Mutating a nanobody against a Micromonospora zinc ribbon protein

The target is a zinc ribbon domain-containing protein from Micromonospora, or possibly one domain of it: MLRTLLWCGPCDLPMHPNPSRGQRTYKCGQGCRRGALPAEAVEAVTWTAAERRATLAAIRPPYRKSVLEQLLARVVVNSEAPDDLRFIWRT

The starting binder is a nanobody (VHH): QVQLVESGGGLVQPGGRLRLSCAASGFTDDIFVRQWYRQSPGTERELVAAIGNLDGKTDYGDSVKGRFTISRDNAKTTVYLEMNSLKPEDTATYYCSAIAILGEYWGRGTQVTVSS

This is the structural model for those sequences.
Amino acid sequence: MLRTLLWCGPCDLPMHPNPSRGQRTYKCGQGCRRGALPAEAVEAVTWTAAERRATLAAIRPPYRKSVLEQLLARVVVNSEAPDDLRFIWRT
Amino acid sequence: QVQLVESGGGLVQPGGRLRLSCAASGFTDDIFVRQWYRQSPGTERELVAAIGNLDGKTDYGDSVKGRFTISRDNAKTTVYLEMNSLKPEDTATYYCSAIAILGEYWGRGTQVTVSS
Repeated sequence: MLRTLLWCGPCDLPMHPNPSRGQRTYKCGQGCRRGALPAEAVEAVTWTAAERRATLAAIRPPYRKSVLEQLLARVVVNSEAPDDLRFIWRT
Repeated sequence: QVQLVESGGGLVQPGGRLRLSCAASGFTDDIFVRQWYRQSPGTERELVAAIGNLDGKTDYGDSVKGRFTISRDNAKTTVYLEMNSLKPEDTATYYCSAIAILGEYWGRGTQVTVSS
């Protein structure tokens, strides 16, 4: 869901999907300690933040990625905590 | 004023075809999704088709897959519902819908009746 949006704040680099042992994660391109974030947790926090900016209750799951890409320029990871995020909104 | 206006409904025999149109005007914000819903008396509204406004990704209700096609014009102001192999069960009021940053919008509906 966040493939094009998630950014490692300290390293100033994109984060990438990284499946590991049946768990979806996001990992920093430099392999820093923030590179193994649980994808579902980060995605849930991001969606909740988006719901505070737009009326999204009627958005069905297949369209969630496109909605986030229209609302957000970046999601910046500040730490290893999946809720320690900074959102850079396009509007 | 934001408006969604449906057209193209009518009476058609089983096995027939219709094309519905939904013209959008007055939007000042980005549209996320354009949709067709339908409702028969005594039933809940059900999703017929959806199209992502930017990515063009389509989705269909199970009862219409393979028979109905959602599309849009190049300007993305009008969406269409091509309905083929129509059945009496497709008789309903068809509503177009748009979900945008500021909210969800609905047209007034157009009647489709499939009867012999």

Residues are numbered sequentially along each chain, with no antibody numbering scheme. All structures here are models, and every effect on binding is predicted from them rather than measured.

The site on the target consists of the loop residues A54, T55, L56, A58, I59 and R60 and the helical residues R53, P62, Y63, S66, V67, Q70 and L71. The starting binder reaches it with all three of its binding loops, CDR1, CDR2 and CDR3, and with the framework residue L47. This design is the current lead at the outset, and each trial mutates whichever design leads at the time.

Trial 1 changes F to L at position 32, in CDR1, and K to P at position 57, in CDR2. After these mutations, the binder is predicted to hold the target far more loosely than the current lead does. The binder's F32 lies against a largely hydrophobic patch formed by target A54, L56, I59, V67, Q70 and L71, while its K57 has a backbone hydrogen bond to target Y63. The variant has no reliable bound structure, so we cannot inspect its contacts or divide the blame. Both mutations are dropped.

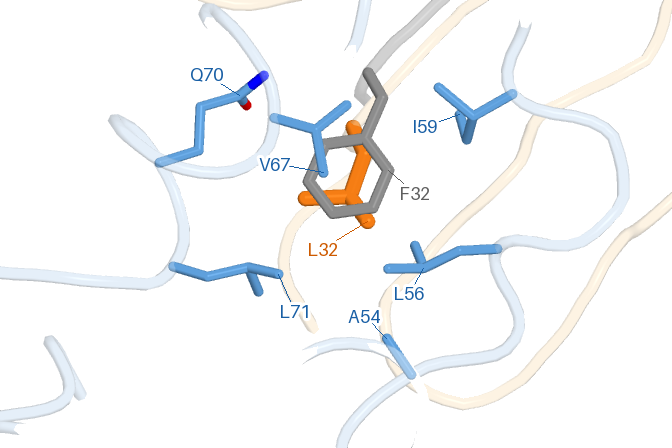
F to L at binder position 32, with the old side chain gray, the new one orange, and target A54, L56, I59, V67, Q70 and L71 blue. Only one of the repeated predictions is pictured each time, with dashes for its possible hydrogen bonds; a bond that most other predictions lack is treated as absent in the text.

Trial 2 changes D to I at position 30, in CDR1, with L to H at position 54 and K to P at position 57, in CDR2. There is reason to expect that these mutations make binding stronger. The binder's I30 rests on target Q70, which the aspartate only grazed, and its H54 adds a hydrogen bond to Q70 while still packing there. Its P57 keeps the backbone hydrogen bond to target Y63 and now packs against both P62 and Y63. Elsewhere, binder I101 gains contact with target A54, and binder L47 leaves target R60. Glutamine offers both a short carbon chain to lean on and an amide to bond with, and proline stacks well on aromatic rings, so any of the mutations could be helping. All three are carried forward in the new lead.

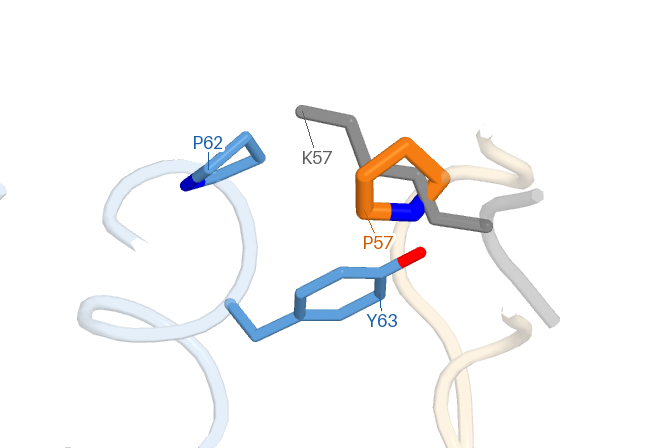
K to P at binder position 57, with target P62 and Y63.

Trial 3 changes F to L at position 32 alone. The predicted affinity is severely compromised. The contacts of the binder's F32 with the hydrophobic patch give way to no dependable binding arrangement at all. Leucine is also hydrophobic, but it is smaller and has no flat ring, so it probably cannot cover the same surface. This mutation could by itself account for trial 1, and it is discarded.

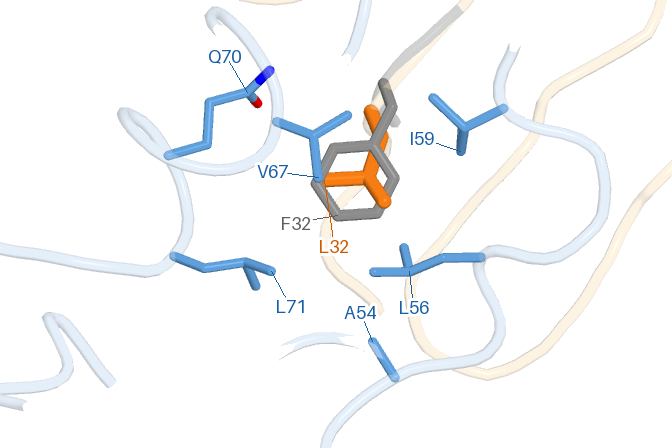
F to L at binder position 32, with target A54, L56, I59, V67, Q70 and L71.

Trial 4 changes I to A at position 101 and G to Y at position 103, both in CDR3. In terms of predicted binding, the variant is far inferior to the current lead. The binder's I101 packs on target A54 and forms a backbone-to-backbone hydrogen bond with target T55, which binder G103 only brushes. The model cannot place the variant with confidence. Alanine may give up useful packing, or tyrosine may crowd the loop, and neither is kept.

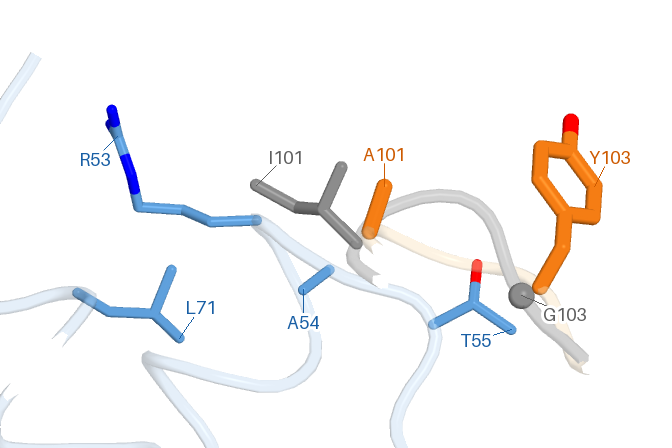
I to A at binder position 101 and G to Y at position 103, laid onto the earlier design's pose, with target R53, A54, T55 and L71.

Trial 5 changes I to M at position 31 and F to I at position 32. The pair is worth a look because it is predicted to impair binding greatly. The binder's I31 hardly meets target Q70, whereas F32 spans the hydrophobic patch, and no convincing complex forms once both are replaced. Given trial 3, losing the ring is the likelier cause, although the methionine is not tested separately. The current lead stays.

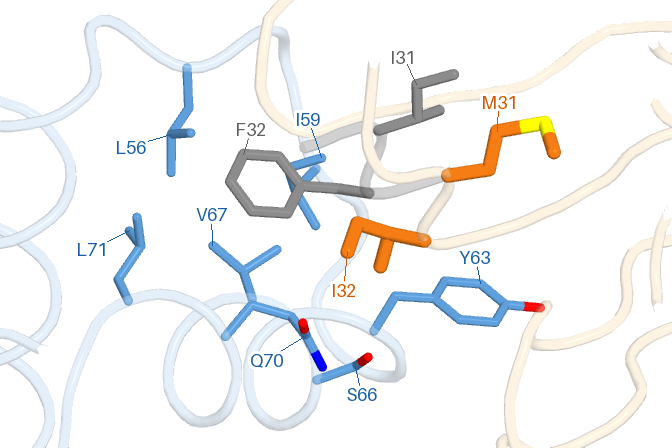
I to M at binder position 31 and F to I at position 32, with target L56, I59, Y63, S66, V67, Q70 and L71.

Trial 6 changes A to L at position 50, in CDR2, with I to Q at position 99 and G to T at position 103, in CDR3. With these mutations, the binder is expected to grip the target much more loosely than the current lead does. The binder's A50 packs on target Y63 and makes a backbone hydrogen bond to it, its I99 lies on target A58 and I59, and its G103 skims target T55. The variant's placement is uncertain. Leucine may be too bulky beside Y63, and polar glutamine may suit A58 and I59 poorly, but the effects cannot be separated. All three mutations are dropped.

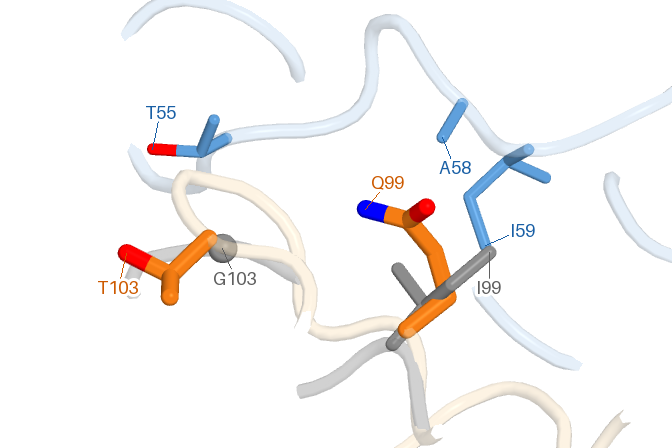
I to Q at binder position 99 and G to T at position 103, laid onto the earlier design's pose, with target T55, A58 and I59.

Trial 7 changes I to G at position 30, H to G at position 54 and P to R at position 57. We have reason to expect weaker binding. The binder's G30 has no lasting contact with the target, and its G54 only grazes target S66 and Q70, so the packing and hydrogen bond at Q70 are gone. Its R57 still packs on target P62 and Y63 but lacks the backbone hydrogen bond. These losses suggest that the contacts at the positions mutated in trial 2 are useful as a group. The current lead is unchanged.

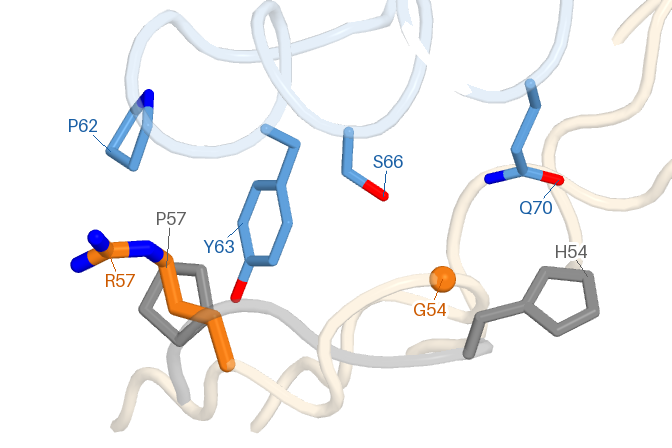
H to G at binder position 54 and P to R at position 57, with target P62, Y63, S66 and Q70.

Trial 8 changes I to R at position 51, in CDR2. The predicted affinity is improved. Both the old and the new side chain make only glancing contact with target Y63, and binder H54 actually loses its packing on target Q70. The contacts therefore do not explain the gain. R51 is carried forward in the new lead.

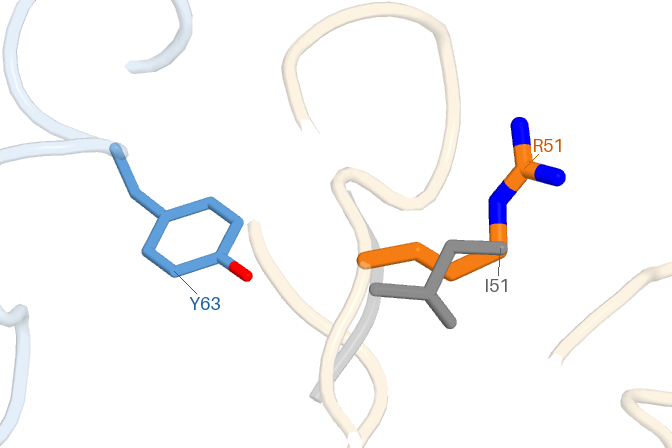
I to R at binder position 51, with target Y63.

Trial 9 changes I to H at position 30 and I to S at position 101. As a binder of this target, the variant is presumably far inferior to the current lead, going by the prediction. The binder's H30 scarcely reaches target Q70. Its S101 keeps the backbone hydrogen bond with target T55 but no longer packs on target A54, and its A50 stops packing on target Y63. The backbone bond seems unable to make up for so much lost packing, and both mutations are discarded.

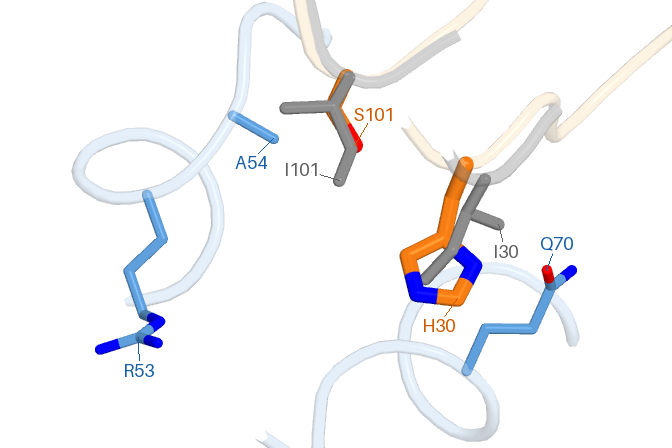
I to H at binder position 30 and I to S at position 101, with target R53, A54 and Q70.

Trial 10 changes G to A at position 52, in CDR2, and I to F at position 101. The pair is worth a look because it is predicted to improve binding. The methyl group of binder A52 packs on target Y63, which glycine hardly touched. Binder F101 keeps the contact with target A54 and the backbone bond with T55, and its broad ring also reaches target R53 and L71. Binder H54 regains its packing on target Q70, and binder D59 gains a backbone hydrogen bond to target Y63. Against this, binder F32 loses target I59 and binder P57 loses target P62. Both new side chains plausibly fill unused space, and they enter the new lead together.

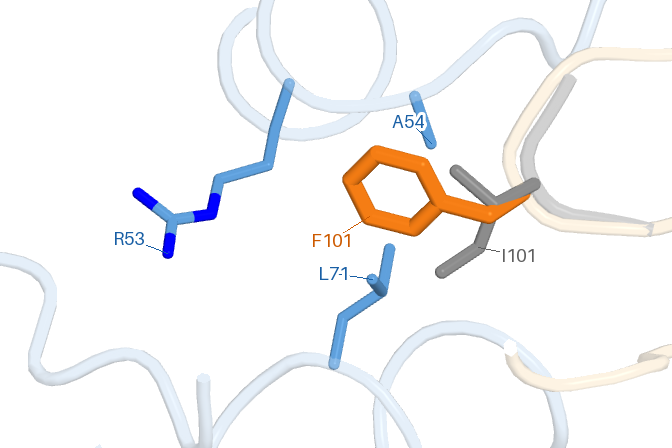
I to F at binder position 101, with target R53, A54 and L71.

Trial 11 changes R to W at position 51 and P to L at position 57. After these mutations, the modelled hold on the target is far looser than the current lead's. Little changes locally, since binder W51 still only grazes target Y63 and binder L57 still packs on it. However, binder D59 loses a hydrogen bond to Y63, binder E104 leaves target A58, and binder D55 comes close to target E69, where the negative charges should repel. The harm may therefore come indirectly, from a shift in the loops. Neither mutation is kept.

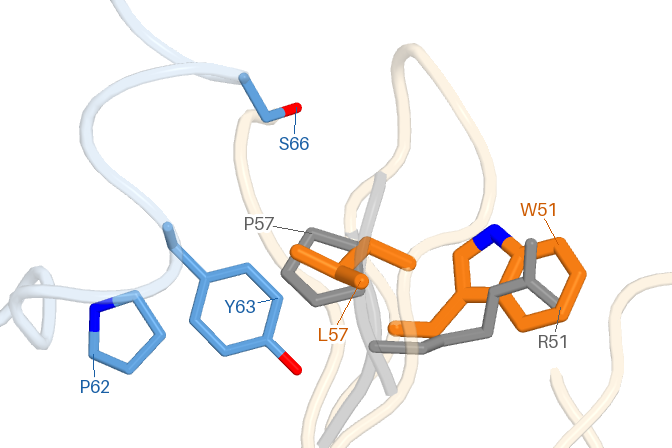
R to W at binder position 51 and P to L at position 57, with target P62, Y63 and S66.

Trial 12 changes A to P at position 52 and F to L at position 101. There is reason to expect that this makes binding much weaker. Binder L101 keeps target A54 and the T55 backbone bond but no longer reaches R53 or L71. Binder P52 touches target S66 as well as Y63, yet binder P57 and D59 stop packing on Y63, and D59 loses a hydrogen bond to it. Proline may distort CDR2 while leucine covers less surface, and binder F32 regaining target I59 does not appear to compensate. The current lead stays.

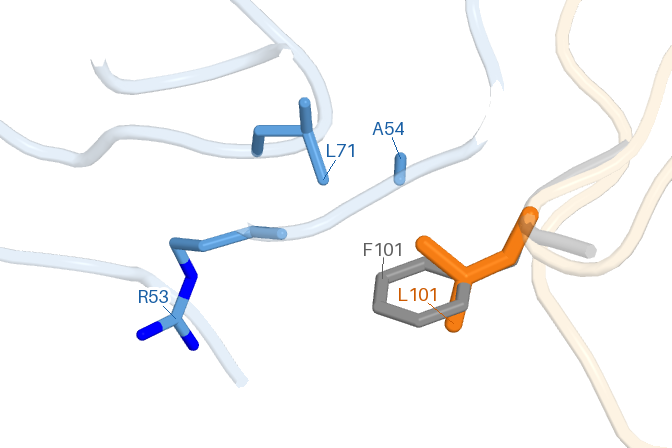
F to L at binder position 101, with target R53, A54 and L71.

Trial 13 changes F to L at position 101 and G to R at position 103. The computed affinity is heavily compromised. Binder L101 again misses target R53 and L71, and binder F32 again picks up target I59. Binder R103 finds no steady partner, and its neighbor E104 loses target A58. Two setbacks sharing L101 point to the value of the ring, though each includes another mutation. Both changes are dropped.

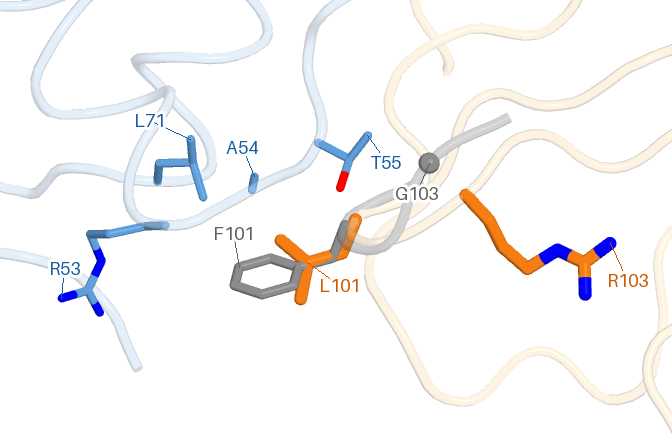
F to L at binder position 101 and G to R at position 103, with target R53, A54, T55 and L71.

Trial 14 changes F to L at position 32, G to T at position 103 and E to V at position 104. In predicted binding, the variant falls far below the current lead. It has no trustworthy bound structure to replace the contacts of binder F32 with the patch, G103 with target T55 and E104 with target A58. Because L32 alone was enough to do this in trial 3, we learn little about the two CDR3 mutations. None of the three is kept.

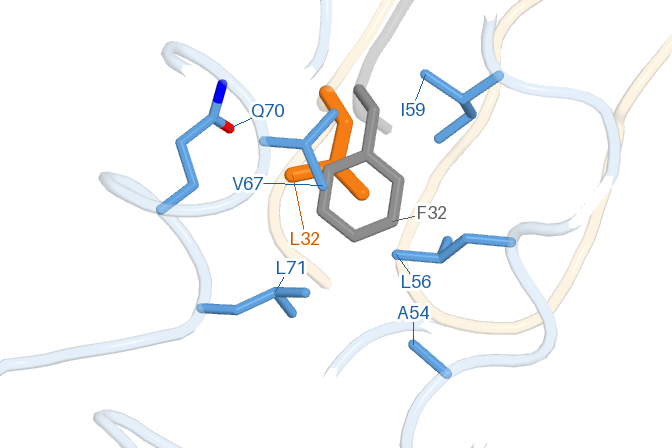
F to L at binder position 32, with target A54, L56, I59, V67, Q70 and L71.

Trial 15 changes A to F at position 50. This mutation is worth a look because it is predicted to impair binding severely. Binder A50 sits close enough to target Y63 for both packing and a backbone hydrogen bond, and with phenylalanine the model finds no clear way to seat the binder. There is probably no room for a large side chain here, which would also fit the leucine in trial 6. A50 stays.

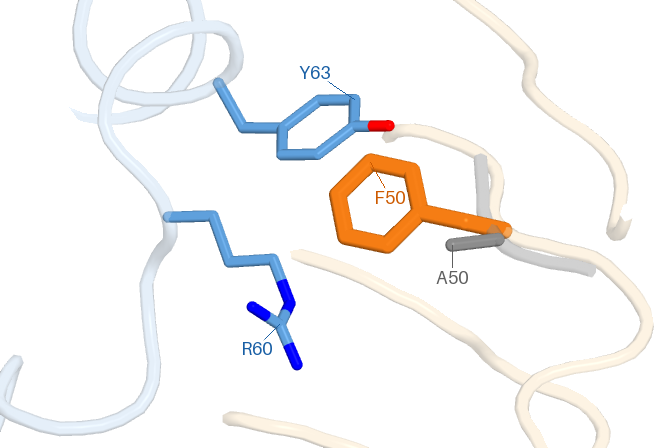
A to F at binder position 50, with target R60 and Y63.

Trial 16 changes F to A at position 32. After this mutation, the binder is predicted to hold on far more loosely than the current lead does. Binder F32 covers target A54, L56, V67, Q70 and L71, and the alanine variant yields no credible complex. A methyl group presumably leaves most of that surface uncovered, so the mutation is discarded.

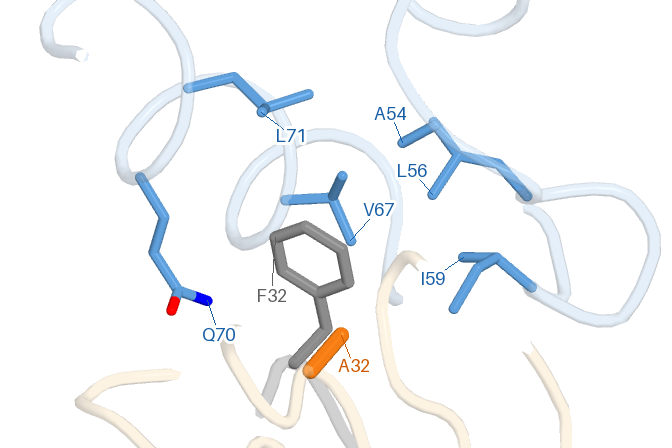
F to A at binder position 32, with target A54, L56, I59, V67, Q70 and L71.

Trial 17 changes F to Y at position 32. We can expect weaker binding, though the predicted loss is smaller than with leucine or alanine. Binder Y32 still packs on target L56, V67, Q70 and L71 but loses A54, while binder V33 gains target I59. The ring seems to preserve the binding arrangement, but its added hydroxyl may fit poorly in such hydrophobic surroundings. F32 stays.

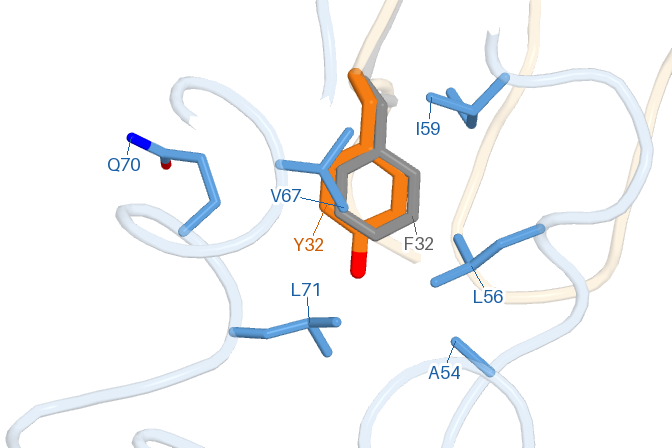
F to Y at binder position 32, with target A54, L56, I59, V67, Q70 and L71.

The best design overall is the one from trial 10, which has a confidently modelled interface and is predicted to bind far better than the start. It carries I30, R51, A52, H54, P57 and F101, and its sequence is: QVQLVESGGGLVQPGGRLRLSCAASGFTDIIFVRQWYRQSPGTERELVAARANHDGPTDYGDSVKGRFTISRDNAKTTVYLEMNSLKPEDTATYYCSAIAFLGEYWGRGTQVTVSS

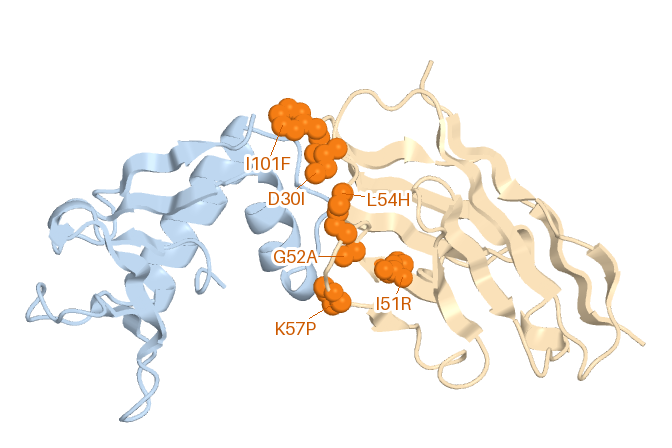
The whole final complex, with the target pale blue, the binder pale orange and the side chains that differ from the start as orange spheres.

For this target, the predictions favor aromatic rings on the hydrophobic patch. The clearest preference is phenylalanine at binder position 32, against target A54, L56, V67, Q70 and L71. Phenylalanine at binder position 101 is also favored, though never tested alone, and it covers target R53, A54 and L71 while its backbone bonds to T55. Nearby, binder I99 and E104 pack on target A58, and I99 also meets target I59.

Around target Y63, the predictions favor compact side chains, with alanine at binder positions 50 and 52 and proline at 57. Binder V33 adds packing there, and binder D59 supplies hydrogen bonds to Y63 and a salt bridge to target R60. Target Q70 appears well served by isoleucine at binder position 30 and histidine at 54, and arginine at binder position 51 is favored for reasons the contacts do not reveal.

The predictions argue most firmly against replacing binder F32, especially with a nonaromatic residue, and against bulk at position 50. On evidence from combined mutations only, they also discourage smaller side chains at binder position 101, glycine at 30 and 54, proline at 52, replacing G103, and changes that bring binder D55 near target E69.